# Fitting a minibinder to a Neisseria single-stranded DNA-binding protein

A phenylalanine stands out from one strand of this target, offering an aromatic ring beside a leucine and a scattering of charged side chains. It belongs to the single-stranded DNA-binding protein of Neisseria, and the design facing it is a 63-residue minibinder with a helix and four strands.

Target sequence: MPYDNTLHLMGFLGSDPEGGYFNDGTAHAKLSLAVNEKRRGRNGEQIEHTEWFSILLREKSAEFAMQYLKKGNCVSVWGSIWSRHFTDKQGSERTLYEVRGNKVKFISAKQSEVSERDTGDGGAAAYLG

Starting binder sequence: MYKELLKALKSSEFYKDKSLSEAEIDAEINGKKYTVYAFRNPDGTFTVFLKDENGQQVLYWFQ

Here is the predicted structure of the unmutated complex.
């Protein structure tokens, strides 16, 4: 049976990437990504919400992230989402989600200076994919 | 956080006992208390989840 498990997130890094290397030399890293949504409510008011994602990278994308990405950078990440199930110490069933990134794209270095005025015109993007 | 969390994981009874596939671990890192949920993956790596003091889920990959 065919399937797909794909997500794309774009946002700003809340911290420098953190990671290391597995025993076989494979790089891994974690991104903390803030995705800020702005929408208009029923009464015309502006509603803002920031959703935080922890994203696991490995291999070339992890090496790129650890070497080139920093807190405050705007990035796009493509990957998949996976779940884990367990029973906690209190006997409650829990489901935890992990986002596994397989591609990351640098969008911009300075959030405030590359806002709406810089859309579409310039940014070279660095890819690992 | 990465290095401190890895140290806490490696000193846990969970890490030492390969028969355990998952555990809930109480840890103190940089003066803050965390509940850590750790999973042993089939390839010998670990996936580790914790909630920070704001309730946000943070996850890491270790070996």
């Amino acid at each position: 049976m065919p399937y797909d498990n794909t997500l794309h997130l774009m946002g700003f890094l809340g911290s420098d990437p953190e990671g290391g290397y597995f025993n076989d030399g494979t790089a891994h890293a974690k991104l903390s990504l803030a995705v800020n949504e702005k929408r208009r409510g029923r009464n015309g008011e502006q509603i803002e919400h920031t959703e935080w994602f922890s994203i696991l990278l490995r291999e070339k994308s992890a090496e790129f992230a650890m070497q080139y990405l920093k807190k405050g950078n705007c990035v796009s990440v493509w990957g998949s989402i996976w779940s884990r199930h367990f029973t906690d110490k209190q006997g409650s069933e829990r489901t935890l989600y992990e986002v596994r990134g397989n591609k990351v794209k640098f969008i911009s270095a300075k959030q405030s200076e590359v806002s709406e005025r810089d859309t579409g015109d310039g940014g070279a993007a660095a890819y690992l994919g | 956080m990465y290095k401190e969390l890895l140290k806490a994981l490696k000193s846990s009874e969970f890490y030492k006992d390969k028969s355990l596939s998952e555990a809930e671990i109480d840890a103190e890192i940089n003066g803050k208390k965390y509940t850590v949920y750790a999973f042993r993956n089939p390839d010998g790596t670990f996936t580790v989840f914790l909630k920070d003091e704001n309730g946000q889920q943070v996850l890491y990959w270790f070996q």

Every structure here is a computed model, and every effect on binding is predicted from those models rather than measured.

At the start, binder Tyr37 and Phe39 rest against that phenylalanine, target Phe86, and its neighbour Leu96. The binder's fourth strand runs past target Ser54 and Leu56. Each candidate applies its edits to the current lead, meaning the best binder so far.

## Candidate 1

Q: What does Tyr37Leu + Asp43Leu + Gln56Arg do to the starting design?

A: It is predicted to diminish binding sharply. Binder Tyr37 gives up the ring that meets target Phe86 and Leu96, while the loop edits replace residues that graze target Arg58 and lie against Trp52. The candidate has no reliable modelled placement, so its new contacts are unknown.

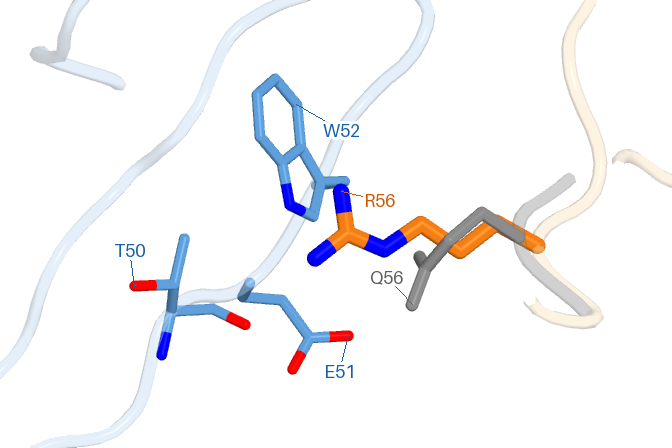
Gln56Arg is laid onto the earlier pose near target Thr50, Glu51 and Trp52, with the old side chain gray, the new one orange and the target's residues blue. Here and below, any dashes link polar atoms that lie close in one sampled model; some don't hold up in repeat predictions, and the text doesn't count them.

## Candidate 2

Q: How does Tyr37Leu + Phe39Trp fare on the second strand?

A: The pair is predicted to diminish binding. Both original rings touch target Phe86 and Leu96, and binder Phe39 also meets target Arg84. Shrinking one while enlarging the other may spoil their shared fit, though no trustworthy pose emerges to confirm it.

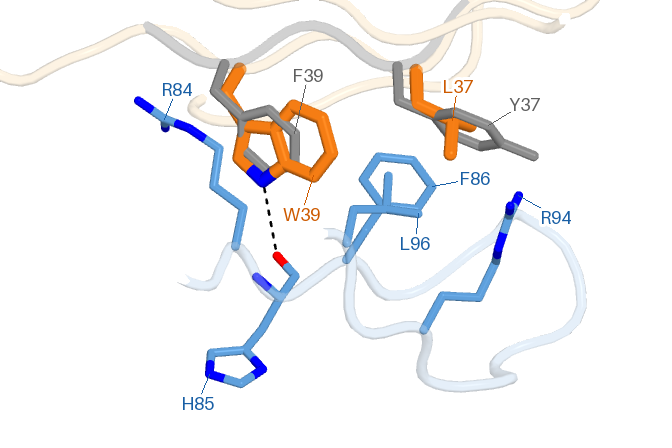
Phe39Trp and Tyr37Leu appear with target Arg84, Phe86 and Leu96.

## Candidate 3

Q: What follows from Asp26Gln + Phe39Tyr + Phe49Trp?

A: Predicted binding is greatly diminished. Neutral glutamine cannot keep binder Asp26's salt bridge to target Lys89, and both rings beside target Arg84 and Leu96 grow. Lost attraction or crowding could be responsible, but the modelled complex is too uncertain to say.

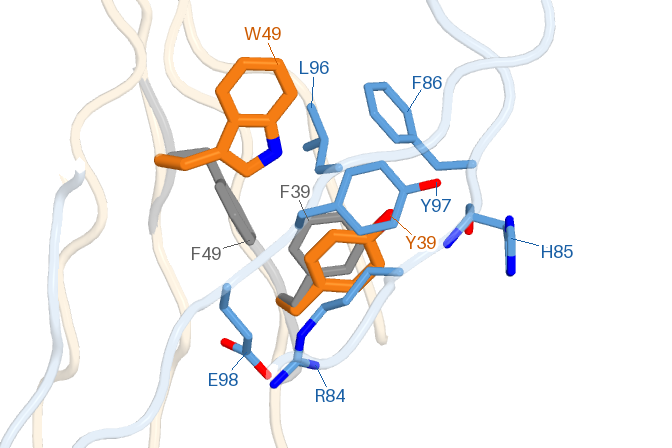
Phe39Tyr and Phe49Trp are overlaid on the earlier pose beside target Arg84, Phe86, Leu96 and Glu98.

## Candidate 4

Q: What about Phe39Glu + Phe62Ile?

A: These edits are predicted to diminish binding severely, leaving no dependable pose. Binder Phe62 only brushes target Phe22, whereas binder Phe39 nestles among target Arg84, Phe86 and Leu96. A carboxylate might pair with the arginine, but probably suits the two hydrophobic neighbours poorly.

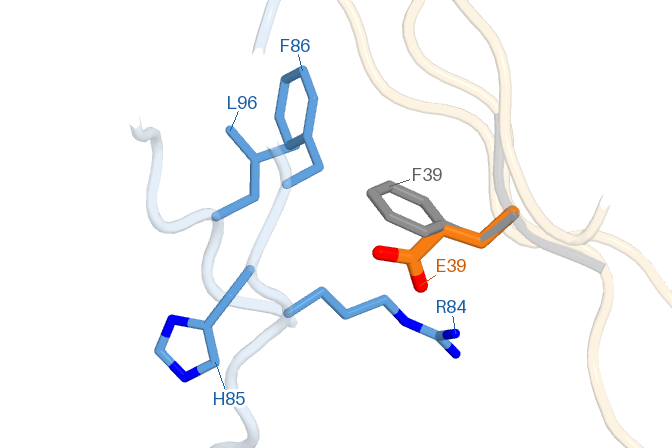
Phe39Glu is placed on the earlier pose among target Arg84, Phe86 and Leu96.

## Candidate 5

Q: How does the interface respond to Lys51Val + Leu59Ser?

A: A large boost in binding is predicted, and this becomes the current lead. On the binder's fourth strand, Ser59 keeps leucine's backbone hydrogen bond to target Ser54 and its contact with Leu56, while adding another hydrogen bond to Ser54. Binder Val51 lightly touches target Leu96, where lysine had no lasting partner.

Elsewhere, binder Asp43 gains a salt bridge to target Arg58. A small polar side chain may let the strand settle more comfortably, although neither edit is tested alone.

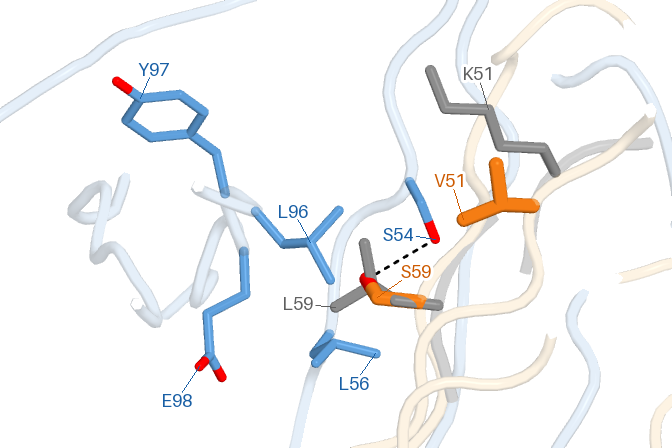
Leu59Ser and Lys51Val are shown with target Ser54, Leu56 and Leu96.

## Candidate 6

Q: What comes of Lys32Arg + Phe49His + Phe62Tyr + Gln63Phe?

A: The set is predicted to boost binding, and all four edits carry forward. On the third strand, binder His49 stays against target Leu96 and hydrogen bonds to Glu98, which a phenylalanine side chain cannot do. Binder Tyr62 turns a glancing contact into broad packing across target Phe22, His28, Leu56, Leu57 and Arg58.

Binder position 63 loses its hydrogen bond to target Asn23's backbone, and position 32 remains off the interface. The new contacts at 49 and 62 plausibly outweigh that loss.

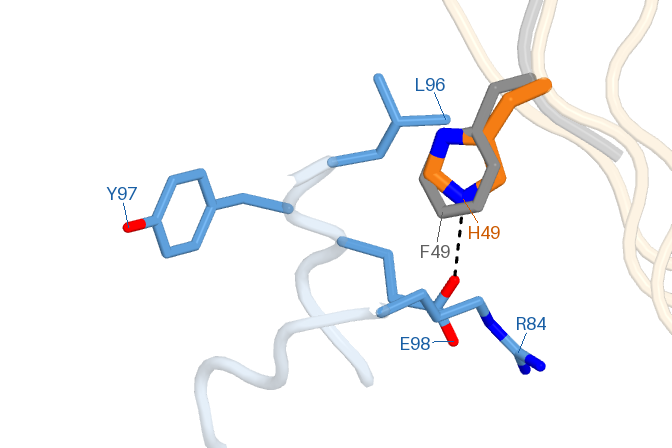
Phe49His sits beside target Arg84, Leu96, Tyr97 and Glu98.

## Candidate 7

Q: Where does Tyr2Trp + Phe39Leu take the design?

A: It is predicted to diminish binding steeply. Tyr2, on the binder's helix, leans on target His28 in the current lead. Tryptophan adds bulk there, while leucine removes the flat ring facing target Arg84 and Phe86. Either might disturb packing, but the candidate's placement is unresolved.

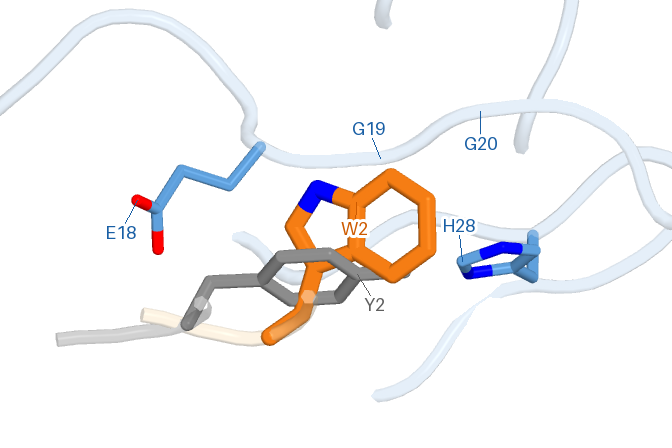
Tyr2Trp is drawn with target Glu18, Gly19 and His28.

## Candidate 8

Q: What is the effect of Glu24Arg + Phe39Val + Tyr60Trp?

A: Binding is predicted to diminish greatly. Binder Arg24 trades glutamate's hydrogen bonds with target Lys89 for bonds to the backbone of Thr87 and Asp88, bringing a positive charge near the lysine. The smaller binder Val39 no longer reaches target Leu96. Binder Trp60 spreads onto target Tyr97 but loses a hydrogen bond to Val99's backbone, so its wider footprint apparently fails to compensate.

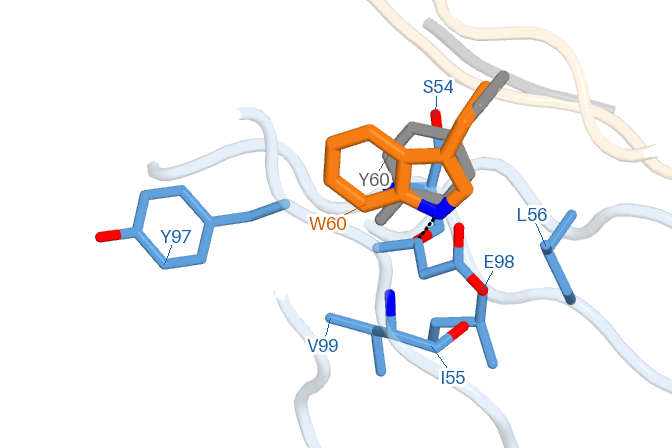
Tyr60Trp appears among target Ser54, Leu56, Tyr97, Glu98 and Val99.

## Candidate 9

Q: How does Tyr37Arg + Phe39Met compare with the current lead?

A: Predicted binding is essentially unchanged, and the edits are not kept. Binder Met39 preserves the contacts with target Arg84, Phe86 and Leu96. Binder Arg37 still lies against target Phe86 and Leu96, though close to the like charge of Arg94. Long, flexible side chains seem able to stand in for these rings.

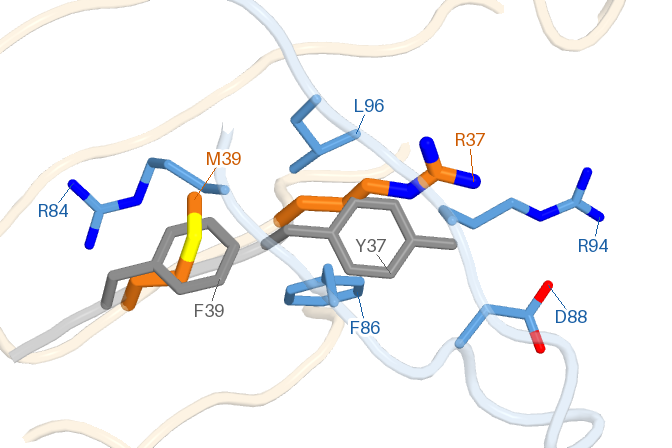
Tyr37Arg and Phe39Met face target Arg84, Phe86, Arg94 and Leu96.

## Candidate 10

Q: What happens with Tyr2Gln + Phe39Asp + Thr45His?

A: The trio is predicted to diminish binding heavily, and no convincing pose results. It removes the ring touching target His28, enlarges the residue against target Phe22, and puts an acid where binder Phe39 meets target Phe86 and Leu96. As in candidate 4, charge on that hydrophobic patch is a reasonable suspect.

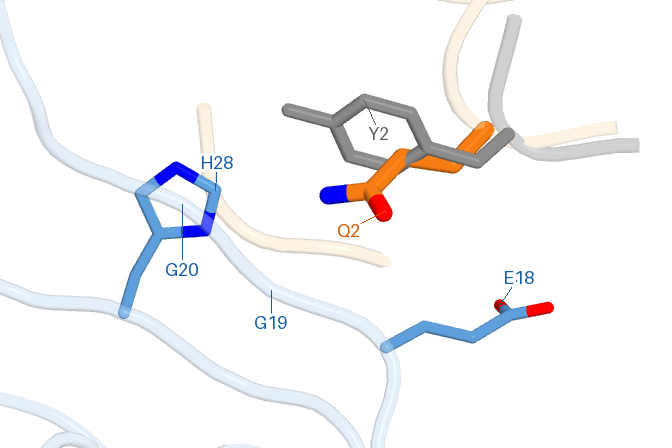
Tyr2Gln is shown near target Glu18, Gly19 and His28.

## Candidate 11

Q: What does Tyr2Lys + Ser11Lys + Glu22Phe bring?

A: It is predicted to boost binding and takes over as the current lead. On the first strand, the binder's new Phe22 settles against target Phe86, which glutamate only skimmed. Binder Lys2 exchanges packing on target His28 for light contact around Glu18, Gly19 and His28, while binder Lys11 has no steady partner. Aromatic packing and a positive charge near target Glu18 may both contribute.

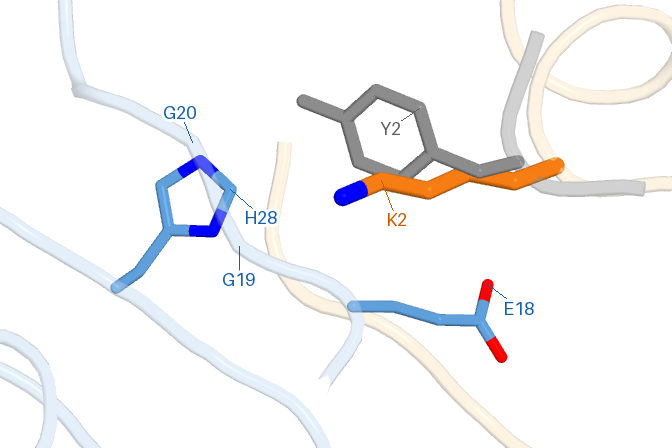
Tyr2Lys lies alongside target Glu18, Gly19 and His28.

## Candidate 12

Q: How does Leu20Lys + Phe22Glu + Tyr60Pro turn out?

A: The prediction is diminished binding. Binder Pro60 retains packing against target Ser54, Leu56 and Glu98 but loses tyrosine's hydrogen bonds to the backbone of Ser54 and Val99. Binder Glu22 still touches target Phe86, now without a ring, and binder Lys20 makes no steady contact. The cost cannot be assigned to one edit.

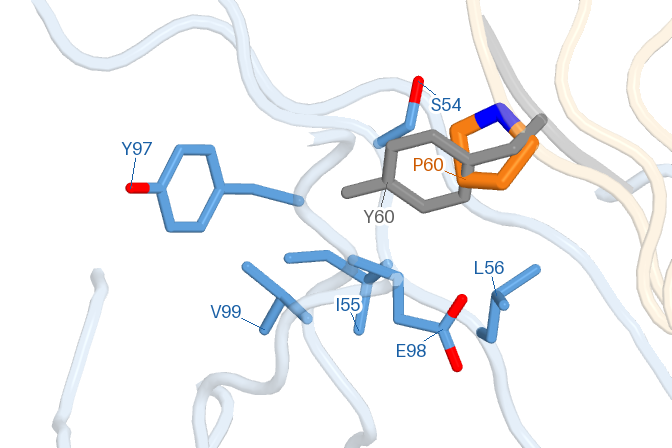
Tyr60Pro is drawn beside target Ser54, Leu56, Glu98 and Val99.

## Candidate 13

Q: What results from Glu24Lys + Tyr37Thr + Ser59Ala + Tyr60Val?

A: Together they are predicted to diminish binding drastically. All four original residues make hydrogen bonds: position 24 to target Lys89, 37 to target Arg94, 59 to target Lys30 and Ser54, and 60 to the target backbone. Disturbing so many at once probably hurts, though there is no credible pose to inspect.

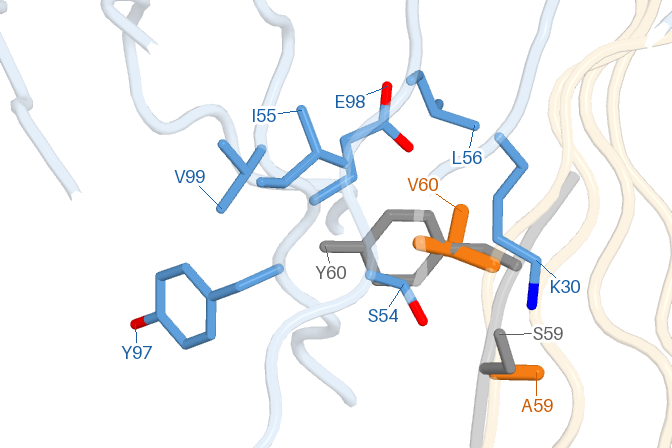
Tyr60Val and Ser59Ala are superimposed on the earlier pose near target Lys30, Ser54, Leu56 and Val99.

## Candidate 14

Q: And Ala23Ser + Tyr60Pro?

A: Predicted binding holds about level, so the current lead stays. Binder position 23 has no steady target contact before or after. Binder Pro60 again gives up tyrosine's hydrogen bonds while touching target Ser54 and Leu56, and binder Lys2 gains a bond to target Gly19's backbone. Proline looks tolerable, which points to the other edits in candidate 12.

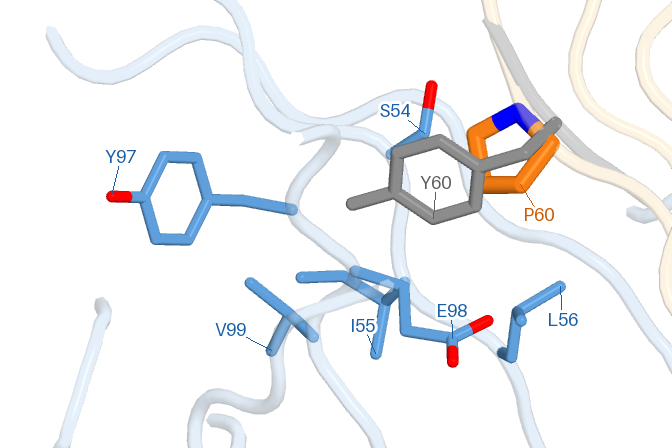
Tyr60Pro appears with target Ser54, Ile55 and Leu56.

## Candidate 15

Q: What does Glu24Leu + Asn41Asp change?

A: It is predicted to diminish binding. Binder Asp41 converts a hydrogen bond with target Arg84 into a salt bridge, but binder Leu24 keeps only packing against target Lys89 and loses the hydrogen bonds. Binder Tyr37 also loses its hold on target Arg94 and Leu96. These losses may exceed whatever the new charge pair offers.

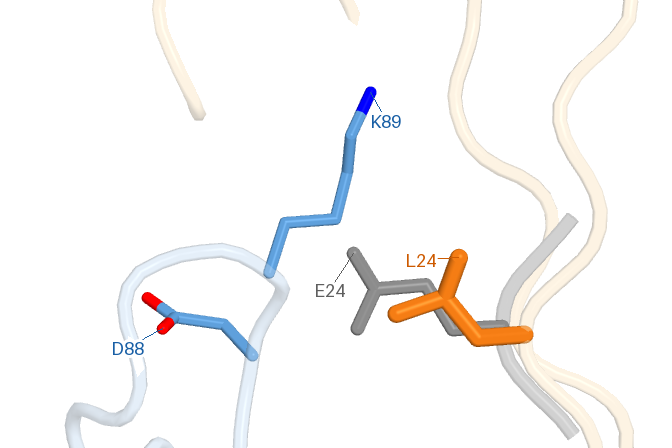
Glu24Leu is shown next to target Asp88 and Lys89.

## Candidate 16

Q: How does Lys2Glu + Asn41Asp + Tyr60Leu perform?

A: Strongly diminished binding is predicted. Binder Asp41 again pairs with target Arg84, but binder Glu2 brings a negative charge close to target Glu18, which loses its hydrogen bond with binder Trp61. Binder Leu60 touches target Leu56 and Glu98 without tyrosine's hydrogen bonds. Since candidate 14 loses those bonds at no apparent cost, repulsion at position 2 is a plausible contributor.

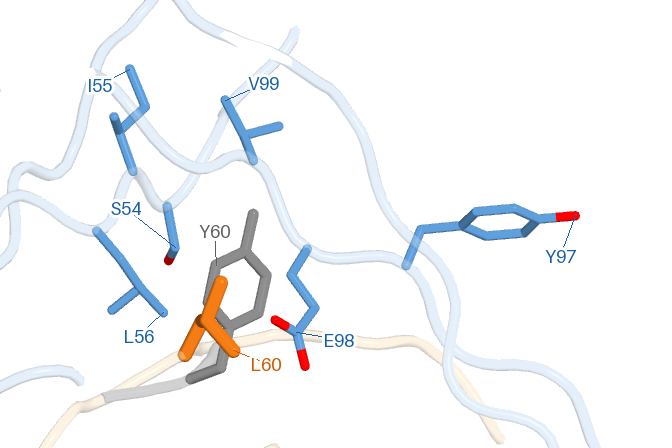
Tyr60Leu sits near target Ser54, Leu56 and Glu98.

## Candidate 17

Q: What is the outcome of Leu5Val + Glu28Ile + Tyr60Pro?

A: This combination is predicted to boost binding and becomes the current lead. Binder Pro60 rests on target Ser54 and Leu56, and binder Lys2 bonds to target Gly19's backbone, much as in candidate 14. Neither Val5 on the binder's helix nor its Ile28 steadily touches the target. Binder His49 adds packing against target Glu98, but the contacts do not clearly explain the gain.

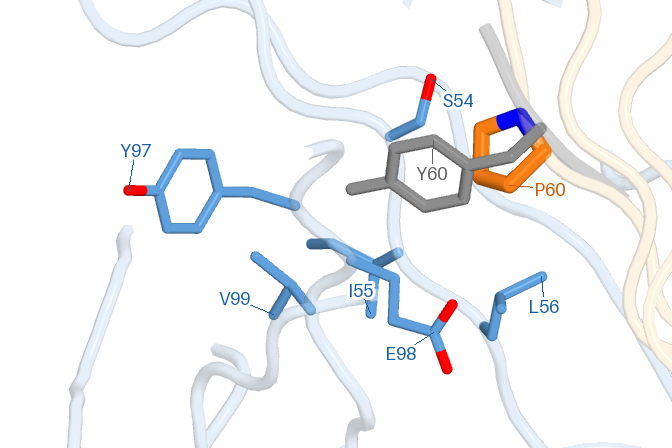
Tyr60Pro is pictured with target Ser54, Leu56 and Glu98.

## Candidate 18

Q: What happens with Phe22Glu + His49Asp + Tyr62Phe?

A: The edits are predicted to diminish binding by a wide margin. Binder Asp49 replaces a hydrogen bond to target Glu98 with a close approach between two acids, a likely penalty. Binder Glu22 still meets target Phe86 but offers no ring. Binder Phe62 keeps all of tyrosine's packing partners, making it the least obvious suspect.

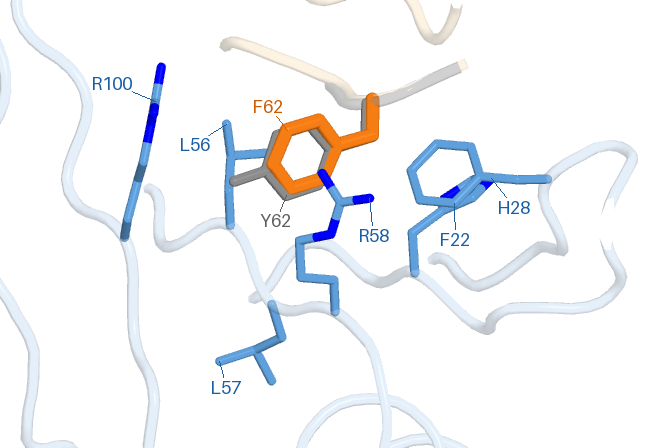
Tyr62Phe is shown among target Phe22, His28, Leu56, Leu57 and Arg58.

## The resulting design

Candidate 17 is the best overall, with a large predicted boost in binding over the start. It carries the edits of candidates 5, 6, 11 and 17.

Final binder sequence: MKKEVLKALKKSEFYKDKSLSFAEIDAIINGRKYTVYAFRNPDGTFTVHLVDENGQQVSPWYF

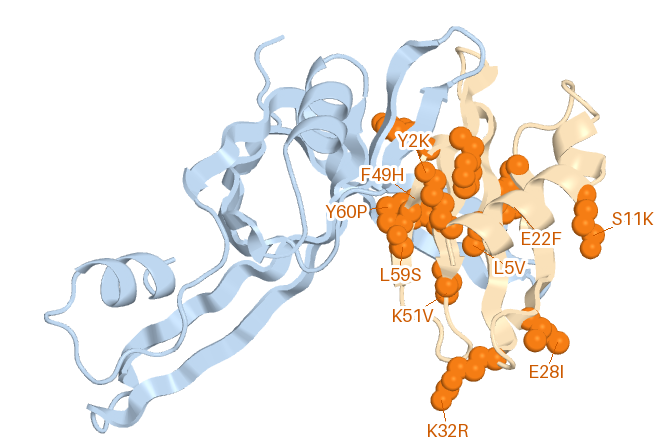
The whole final complex shows the target in pale blue and the binder in pale orange, with side chains that differ from the start as orange spheres.

## What this target wants

Because the edits come in groups, these preferences are inferences. Around target Phe86 and Leu96, the predictions favor broad nonpolar cover from binder Phe22, Tyr37, Phe39 and Val51. Arginine at 37 with methionine at 39 is tolerated, but every candidate with a shorter, acidic or bulkier residue at 39 has weaker predicted binding.

Nearby, they favor matched polar partners: binder Glu24 and Asp26 at target Lys89, binder Asn41 and Thr47 at target Arg84, binder Asp43 at target Arg58, and binder His49 at target Glu98. Along the binder's fourth strand, they favor a small polar residue at 59, proline or tyrosine at 60, and an aromatic ring at 62 against target Phe22, His28 and Leu56.

The predictions argue against acids at binder positions 2 and 49, which face target glutamates, and against replacing binder Glu24 with a positive or hydrophobic side chain.